Antibody substitutions against a phospholipase A2

The target is phospholipase A2 from Desmophyllum pertusum, its residues written without a prefix: MFLTRSTKRGLTEFGIMVLCTTKRNPFDYNLYGCYCGFGGKGEPVDEIDRCCEIHDGCYHQVHASESPVCPSSSSVYLKPYFIEGCNGCASKNDACQLAICECDSAAAKCFAKHEYNENFRNYPQSKCE

The starting antibody Fv has heavy (H:) and light (L:) chains, each numbered sequentially: VH: QVQLVQSGAEVKKPGSSVKVSCKASGGTLSNDEISWVRQAPGQGLEWMGSIIPIFDIINYAQKFQGRVTITADESTSTAYMELSSLRSEDTAVYYCARGVFFILFHWGQGTLVTVSS VL: DIQMTQSPSSVSASVGDRVTITCRASQGIRNAVNWYQQKPGKAPKLLIYAADDLYSGVPSRFSGSGSGTDFTLTISSLQPEDFATYYCQQSGNGATFGQGTKVEIK

Folding the sequences together gives this model.
Amino acid sequence: MFLTRSTKRGLTEFGIMVLCTTKRNPFDYNLYGCYCGFGGKGEPVDEIDRCCEIHDGCYHQVHASESPVCPSSSSVYLKPYFIEGCNGCASKNDACQLAICECDSAAAKCFAKHEYNENFRNYPQSKCE
Amino acid sequence: QVQLVQSGAEVKKPGSSVKVSCKASGGTLSNDEISWVRQAPGQGLEWMGSIIPIFDIINYAQKFQGRVTITADESTSTAYMELSSLRSEDTAVYYCARGVFFILFHWGQGTLVTVSS
Amino acid sequence: DIQMTQSPSSVSASVGDRVTITCRASQGIRNAVNWYQQKPGKAPKLLIYAADDLYSGVPSRFSGSGSGTDFTLTISSLQPEDFATYYCQQSGNGATFGQGTKVEIK
């Protein structure tokens, strides 16, 4: 699978959703498996990792698709948005913020449905082919 | 645009402690990730740790574990770094920086701390 | 901790030269590398994040590349304002800076 790496999001809002939804430190998902955190390639090692692969694709659609919701010149990776509740998206978000927020919301919910596996924390990236 | 304004330069004796402040003007720290980075004279950058105030999630670099304490006061939009048991090699400029996933995109002006006997 | 080994320690170059700085991580970190520029007496400034993403307002003569363990910052045509010290920094697990590369006037 070929992935673009230009569509990463800021931790603060996503981190809030992940912590609230999973009760787990959101940094535990950095360098988890082959897709969780920055970048990624290869076959997802489990369902948590698949959540991250889907999340990466969601960001790609928002930013790098043929008709992107987010302007290419904005710092979308560092743009804050407004959360509602644990993992919802507030109505005062603009179209770009809402699209990013919905990607993050889906990932947080996806994480909560699956068991975190400590064996995939800080996973050797050479195994991701 | 939020600015990070740090407390002024300090001169300290070995064995004492220093507490440097970093205030976000024109905004809040609630969703921010704040890192502390130091630079000894003529040397490179050295990450000390970070805090996400809303979560009270704190990460310390292993080198500073046990000597550094990072805190935040959300009501005043201020983060703090306290370094204890100071030595002469702790003489450095101490920066705070706002980040996302440790991408440090906005830096304070720096605070010179001089440790001399 | 993840160690970042940066090279060279200094580069002597002229305006218009192509400058390449490399950084190696002690373990695979995908694209979790950021590059900073620092001028004397000033705080560092972010140039590139996630290995090759140009930060807002940074001139296009700056580019980054690499993934896994080996990363490169390139200045395609050096300008007078580019004489500075450059740092790589990993952001995969905590933060760790390389030792820095000073770009000097030849």

All structures and binding effects here are inferred by computation, not observed.

The first mutant is L:Y49W, and its predicted effect is negative. This framework tyrosine only grazes Y77. The larger tryptophan may fit poorly, but the mutant cannot be placed reliably on the target, so the cause is uncertain. The parent sequence, meaning the best design so far, is unchanged.

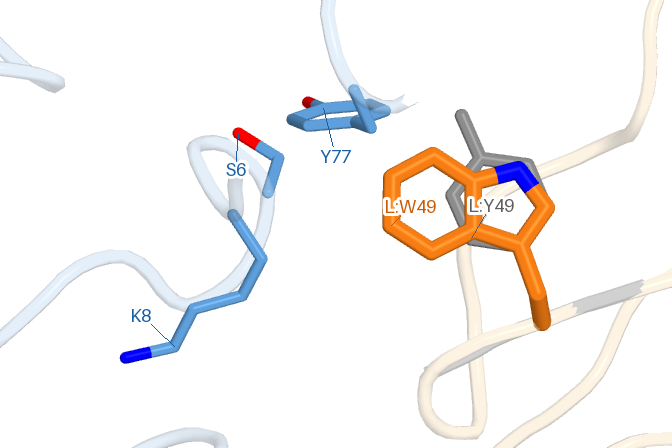
L:Y49W overlaid on the parent's pose near target S6, K8 and Y77, with the old side chain gray, the new one orange and target residues blue. In every panel, a dashed line is a polar contact in that particular model; some don't hold up in repeat predictions, and the text doesn't count them.

L:R30F has a strongly negative predicted effect. In CDR-L1, the arginine lies against L31, C34, Y35, G39 and Q125, and hydrogen-bonds to Q125 and the backbone of Y32, G33, C36 and F38. The mutant has no dependable pose. A phenyl ring cannot donate hydrogen bonds, which probably leaves this target loop without its partner.

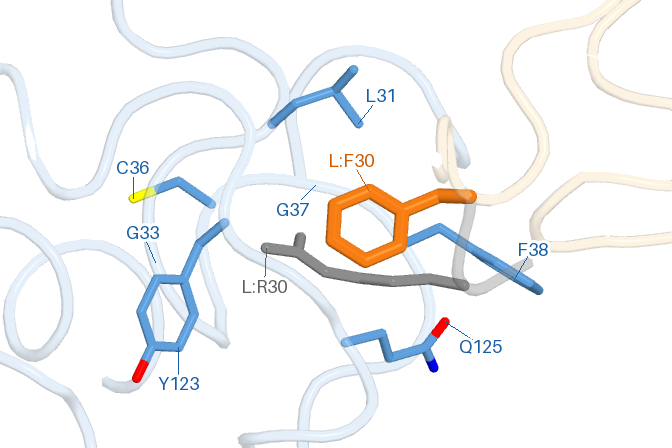
L:R30F beside target G33, C36, F38 and Q125.

For H:N59D+H:I103G, the predicted effect is negative. H:N59 in CDR-H2 rests on F27, and H:I103 in CDR-H3 on F38. Putting a charge beside one aromatic ring or removing a greasy side chain from the other could each be costly, but the binding geometry is unresolved and we cannot separate them.

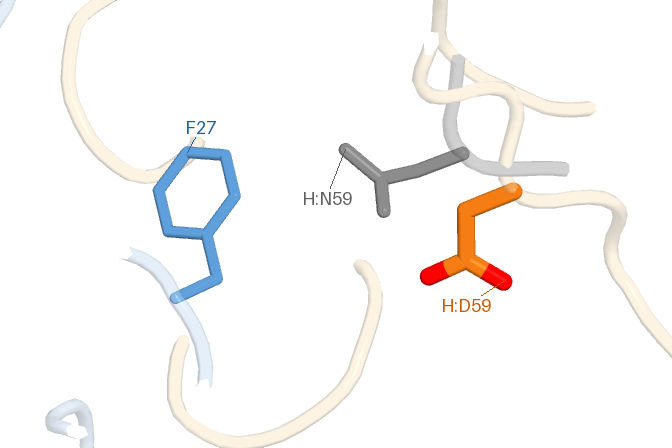
H:N59D beside target F27.

With L:R30K+L:S91N, the predicted effect is positive. Lysine keeps arginine's packing partners, adds F38, and hydrogen-bonds to the backbone of C34 and C36. A long, flexible cation seems to suit this loop, even with a reduced hydrogen-bond network. In CDR-L3, L:N91 preserves serine's backbone hydrogen bond to N30. Elsewhere, H:S30 bonds to R5, H:F101 reaches P26, and L:N31 forms a backbone-to-backbone hydrogen bond with F38. The pair shares the credit and enters the parent sequence.

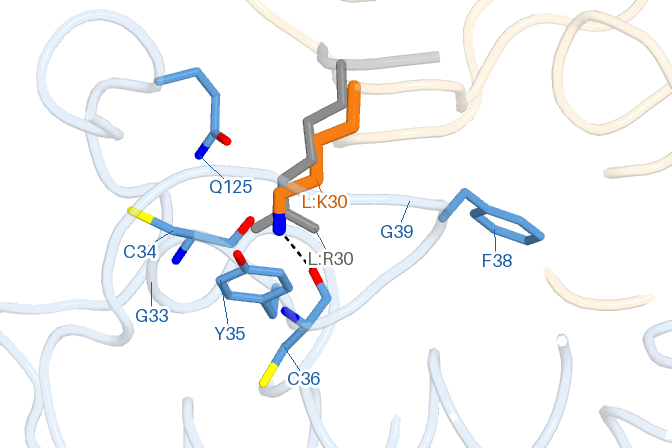
L:R30K among target C34, Y35, C36, F38 and Q125.

The predicted effect of H:F101T+L:N91Q is strongly negative, and the complex becomes too uncertain to read. In the parent, H:F101 of CDR-H3 covers L11, P26 and F27, a hydrophobic patch that small, polar threonine is unlikely to fill. The longer glutamine might also disturb the backbone bond from L:N91 to N30.

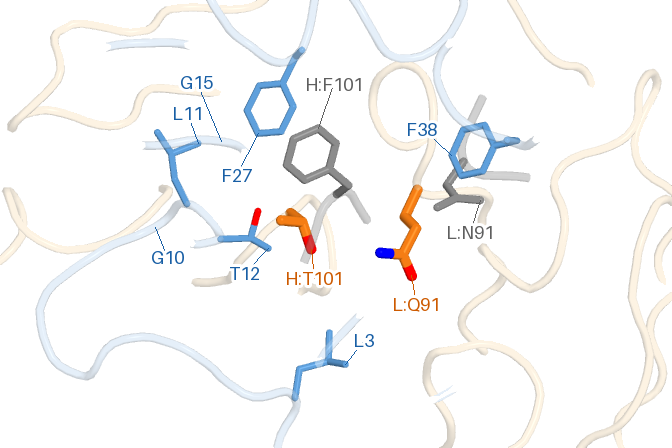
H:F101T+L:N91Q, with target L11, G15, F27 and F38.

L:A32S gives a negative predicted effect. The CDR-L1 alanine packs against F38, whereas serine only brushes F38 and L31. L:A50 picks up contact with F38, but H:F101 loses L11 and P26, and H:S30 loses R5. The added hydroxyl finds no target hydrogen bond, suggesting that this spot prefers a plain methyl group.

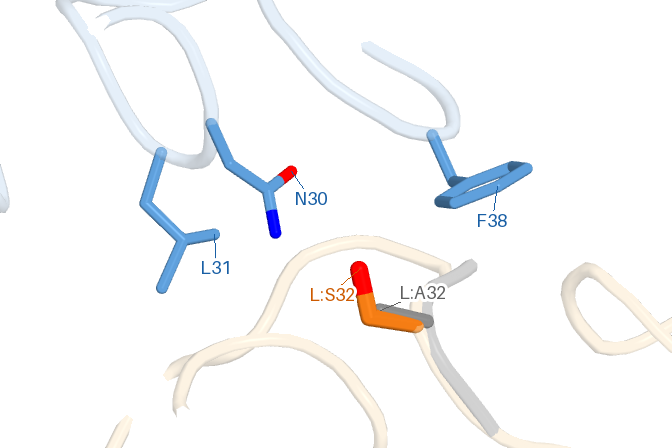
L:A32S near target N30, L31 and F38.

Next comes H:F105L+L:G92P, whose predicted effect is strongly negative. The parent's H:F105, in CDR-H3, leans on R9, and the backbone of L:G92, in CDR-L3, hydrogen-bonds to N30. No trustworthy arrangement emerges for the mutant. Proline restricts the backbone and lacks an amide hydrogen, making it a plausible cause, though it is not tested alone.

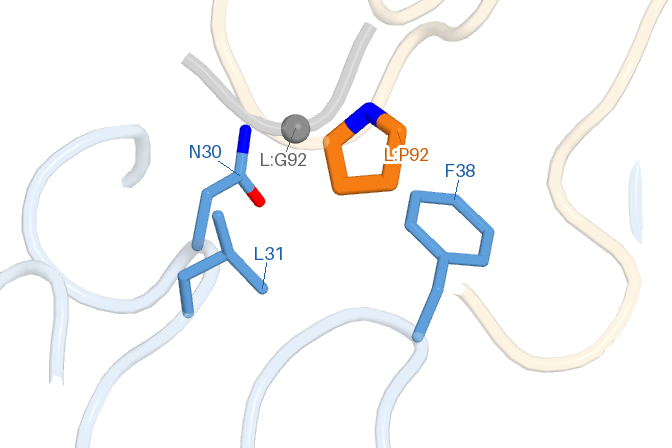
L:G92P near target N30, L31 and F38.

For L:K30I+L:Y55F, the predicted effect is large and negative, with no clear docking position. Isoleucine cannot reproduce lysine's hydrogen bonds to C34 and C36, while L:Y55, which touches L78 from CDR-L2, loses only its hydroxyl. The earlier phenylalanine result points toward L:30, where hydrophobic bulk appears to be no replacement for a charged donor.

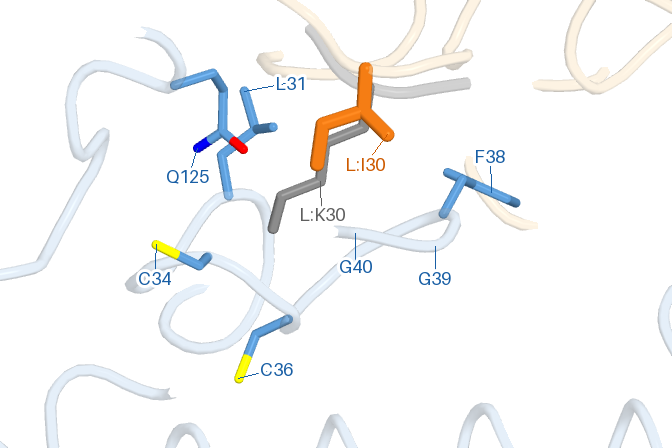
L:K30I beside target C34, C36, F38 and Q125.

H:F55M+H:F101W has a positive predicted effect. In CDR-H2, methionine takes over phenylalanine's contacts with G15, I16, L19 and P26. Tryptophan likewise keeps L11, P26 and F27, while the H:S30 bond to R5 disappears. The list of partners does not explain the gain, although a flexible thioether and a broader ring may fit these helical surfaces more closely. Both substitutions are carried forward.

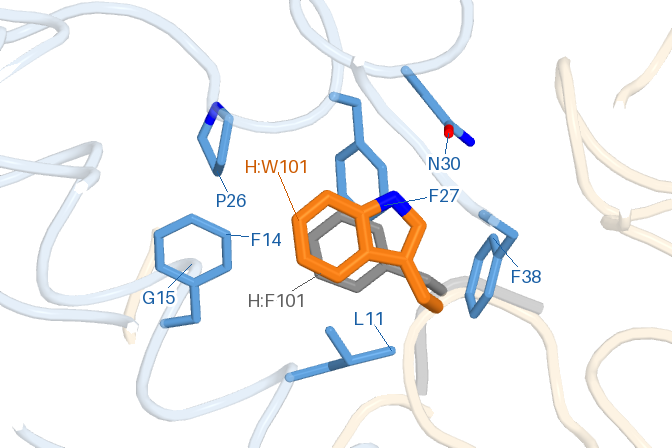
H:F101W among target L11, P26, F27 and F38.

When H:N31D+H:F105D is introduced, the predicted effect is positive. In CDR-H1, H:N31 rests on S6 and K8, whereas the aspartate packs against T7 and hydrogen-bonds to it. H:D105 gives up phenylalanine's contact with R9 and has no persistent partner in this model, while H:R98 now meets R9. Added negative charge may complement the basic stretch around K8 and R9. This mutant becomes the parent sequence.

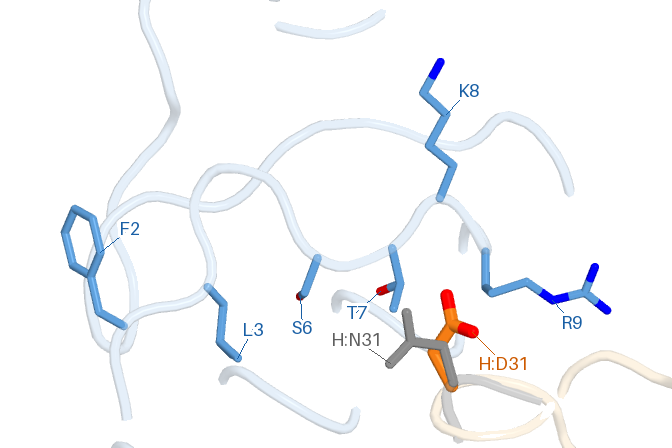
H:N31D near target S6, T7, K8 and R9.

The predicted effect of H:D32S+H:I54R is roughly neutral. Neither aspartate nor serine at H:32, in CDR-H1, holds a lasting target contact here. Arginine at H:54, in CDR-H2, still packs on I16, perhaps through its aliphatic stem, and H:R98 loses R9. The parent sequence stays.

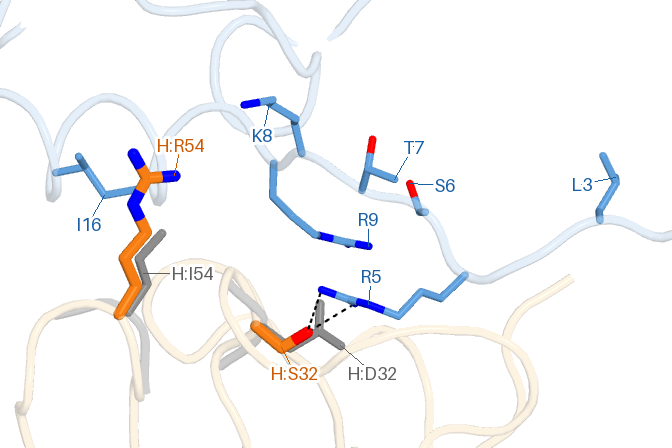
H:D32S+H:I54R, with target T7, K8, R9 and I16.

H:F102I+L:I29L comes out about neutral in predicted effect and is not adopted. The CDR-H3 phenylalanine touches F27, a contact isoleucine does not maintain. In CDR-L1, leucine skims L31, F38 and Q125 just as isoleucine does. L:K30 gains a hydrogen bond to the G33 backbone but loses L31, while H:I57 loses F27 and H:W101 loses F38. These contacts may be dispensable, or the changes may offset one another.

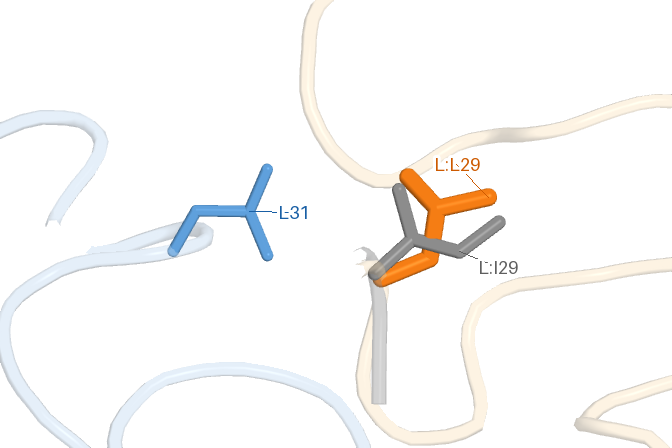
L:I29L beside target L31.

With H:G99D+L:G28S, we see a strongly negative predicted effect. H:G99 in CDR-H3 hydrogen-bonds to R9 through its backbone, but aspartate makes no stable target contact, despite its complementary charge. In CDR-L1, serine turns glycine's glancing contact with Q125 into packing. H:W101 gains G15 and H:I57 loses F27. Either glycine may permit a loop shape that a side chain disrupts.

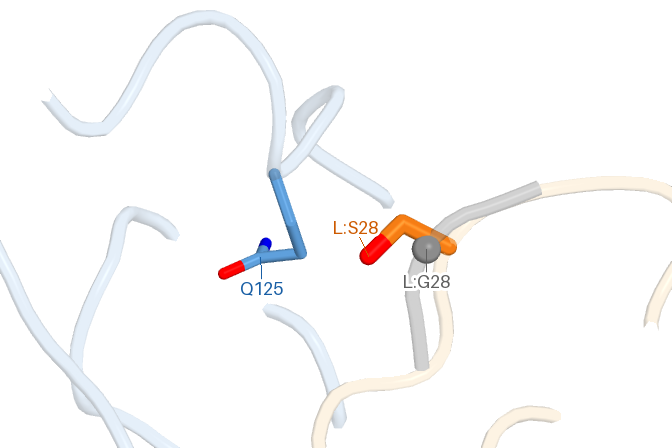
L:G28S beside target Q125.

For L:N31K, the predicted effect is positive. Like asparagine, this CDR-L1 lysine packs on F38 and forms the backbone-to-backbone hydrogen bond with it. Neighboring L:K30 gains a bond to the G33 backbone, and H:I57 reaches N25. The benefit may be indirect, through a better-seated loop. The substitution is kept.

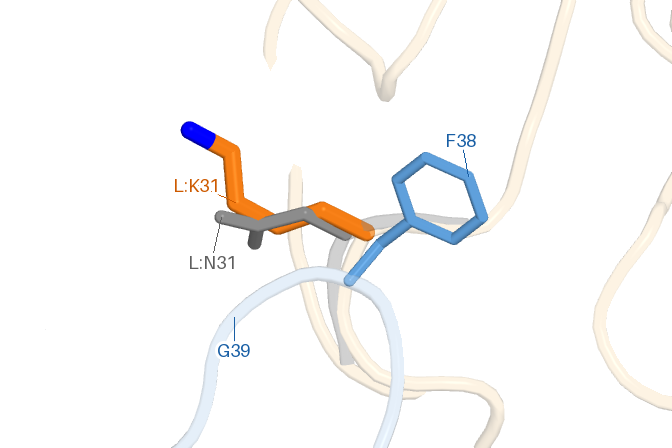
L:N31K beside target F38 and G39.

That mutant is the best design overall, combining H:N31D+H:F55M+H:F101W+H:F105D with L:R30K+L:N31K+L:S91N: VH: QVQLVQSGAEVKKPGSSVKVSCKASGGTLSDDEISWVRQAPGQGLEWMGSIIPIMDIINYAQKFQGRVTITADESTSTAYMELSSLRSEDTAVYYCARGVWFILDHWGQGTLVTVSS VL: DIQMTQSPSSVSASVGDRVTITCRASQGIKKAVNWYQQKPGKAPKLLIYAADDLYSGVPSRFSGSGSGTDFTLTISSLQPEDFATYYCQQNGNGATFGQGTKVEIK

Its predicted binding is far better than that of the starting design, and its interface is modelled with confidence. In this model, H:D32 and H:D105 both form salt bridges with R9, although the like-charged H:R98 also sits close.

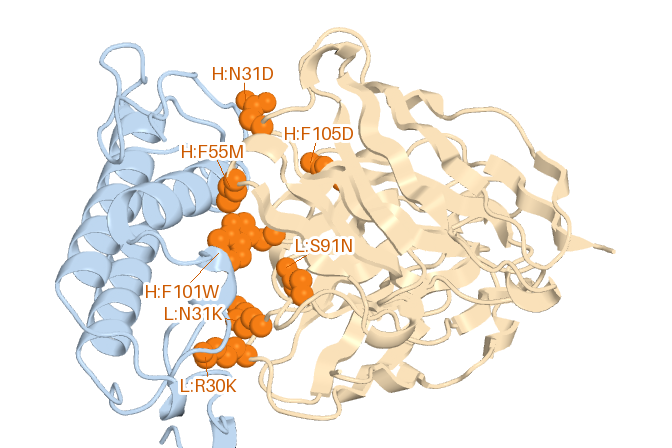
The final complex, with the target pale blue, the binder pale orange and side chains that differ from the start as orange spheres.

For this target, the predictions favor a long, positively charged donor at L:30, facing the backbone from G33 to C36. They favor lysine at L:31 and alanine at L:32 against F38, and CDR-L3 backbone bonds to N30 from L:N91 and L:G92. The heavy chain supplies the main hydrophobic face, with a large aromatic at H:101 over L11, P26 and F27, and methionine or phenylalanine at H:55 against I16 and L19. Aspartates at H:31 and H:105, tested together, suit the region of T7 and R9.

The predictions disfavor hydrophobic residues at L:30, serine at L:32 and tryptophan at L:49. More tentatively, because the evidence comes from paired substitutions, they argue against shrinking H:101 or H:103 and against replacing the glycines at H:99, L:28 and L:92.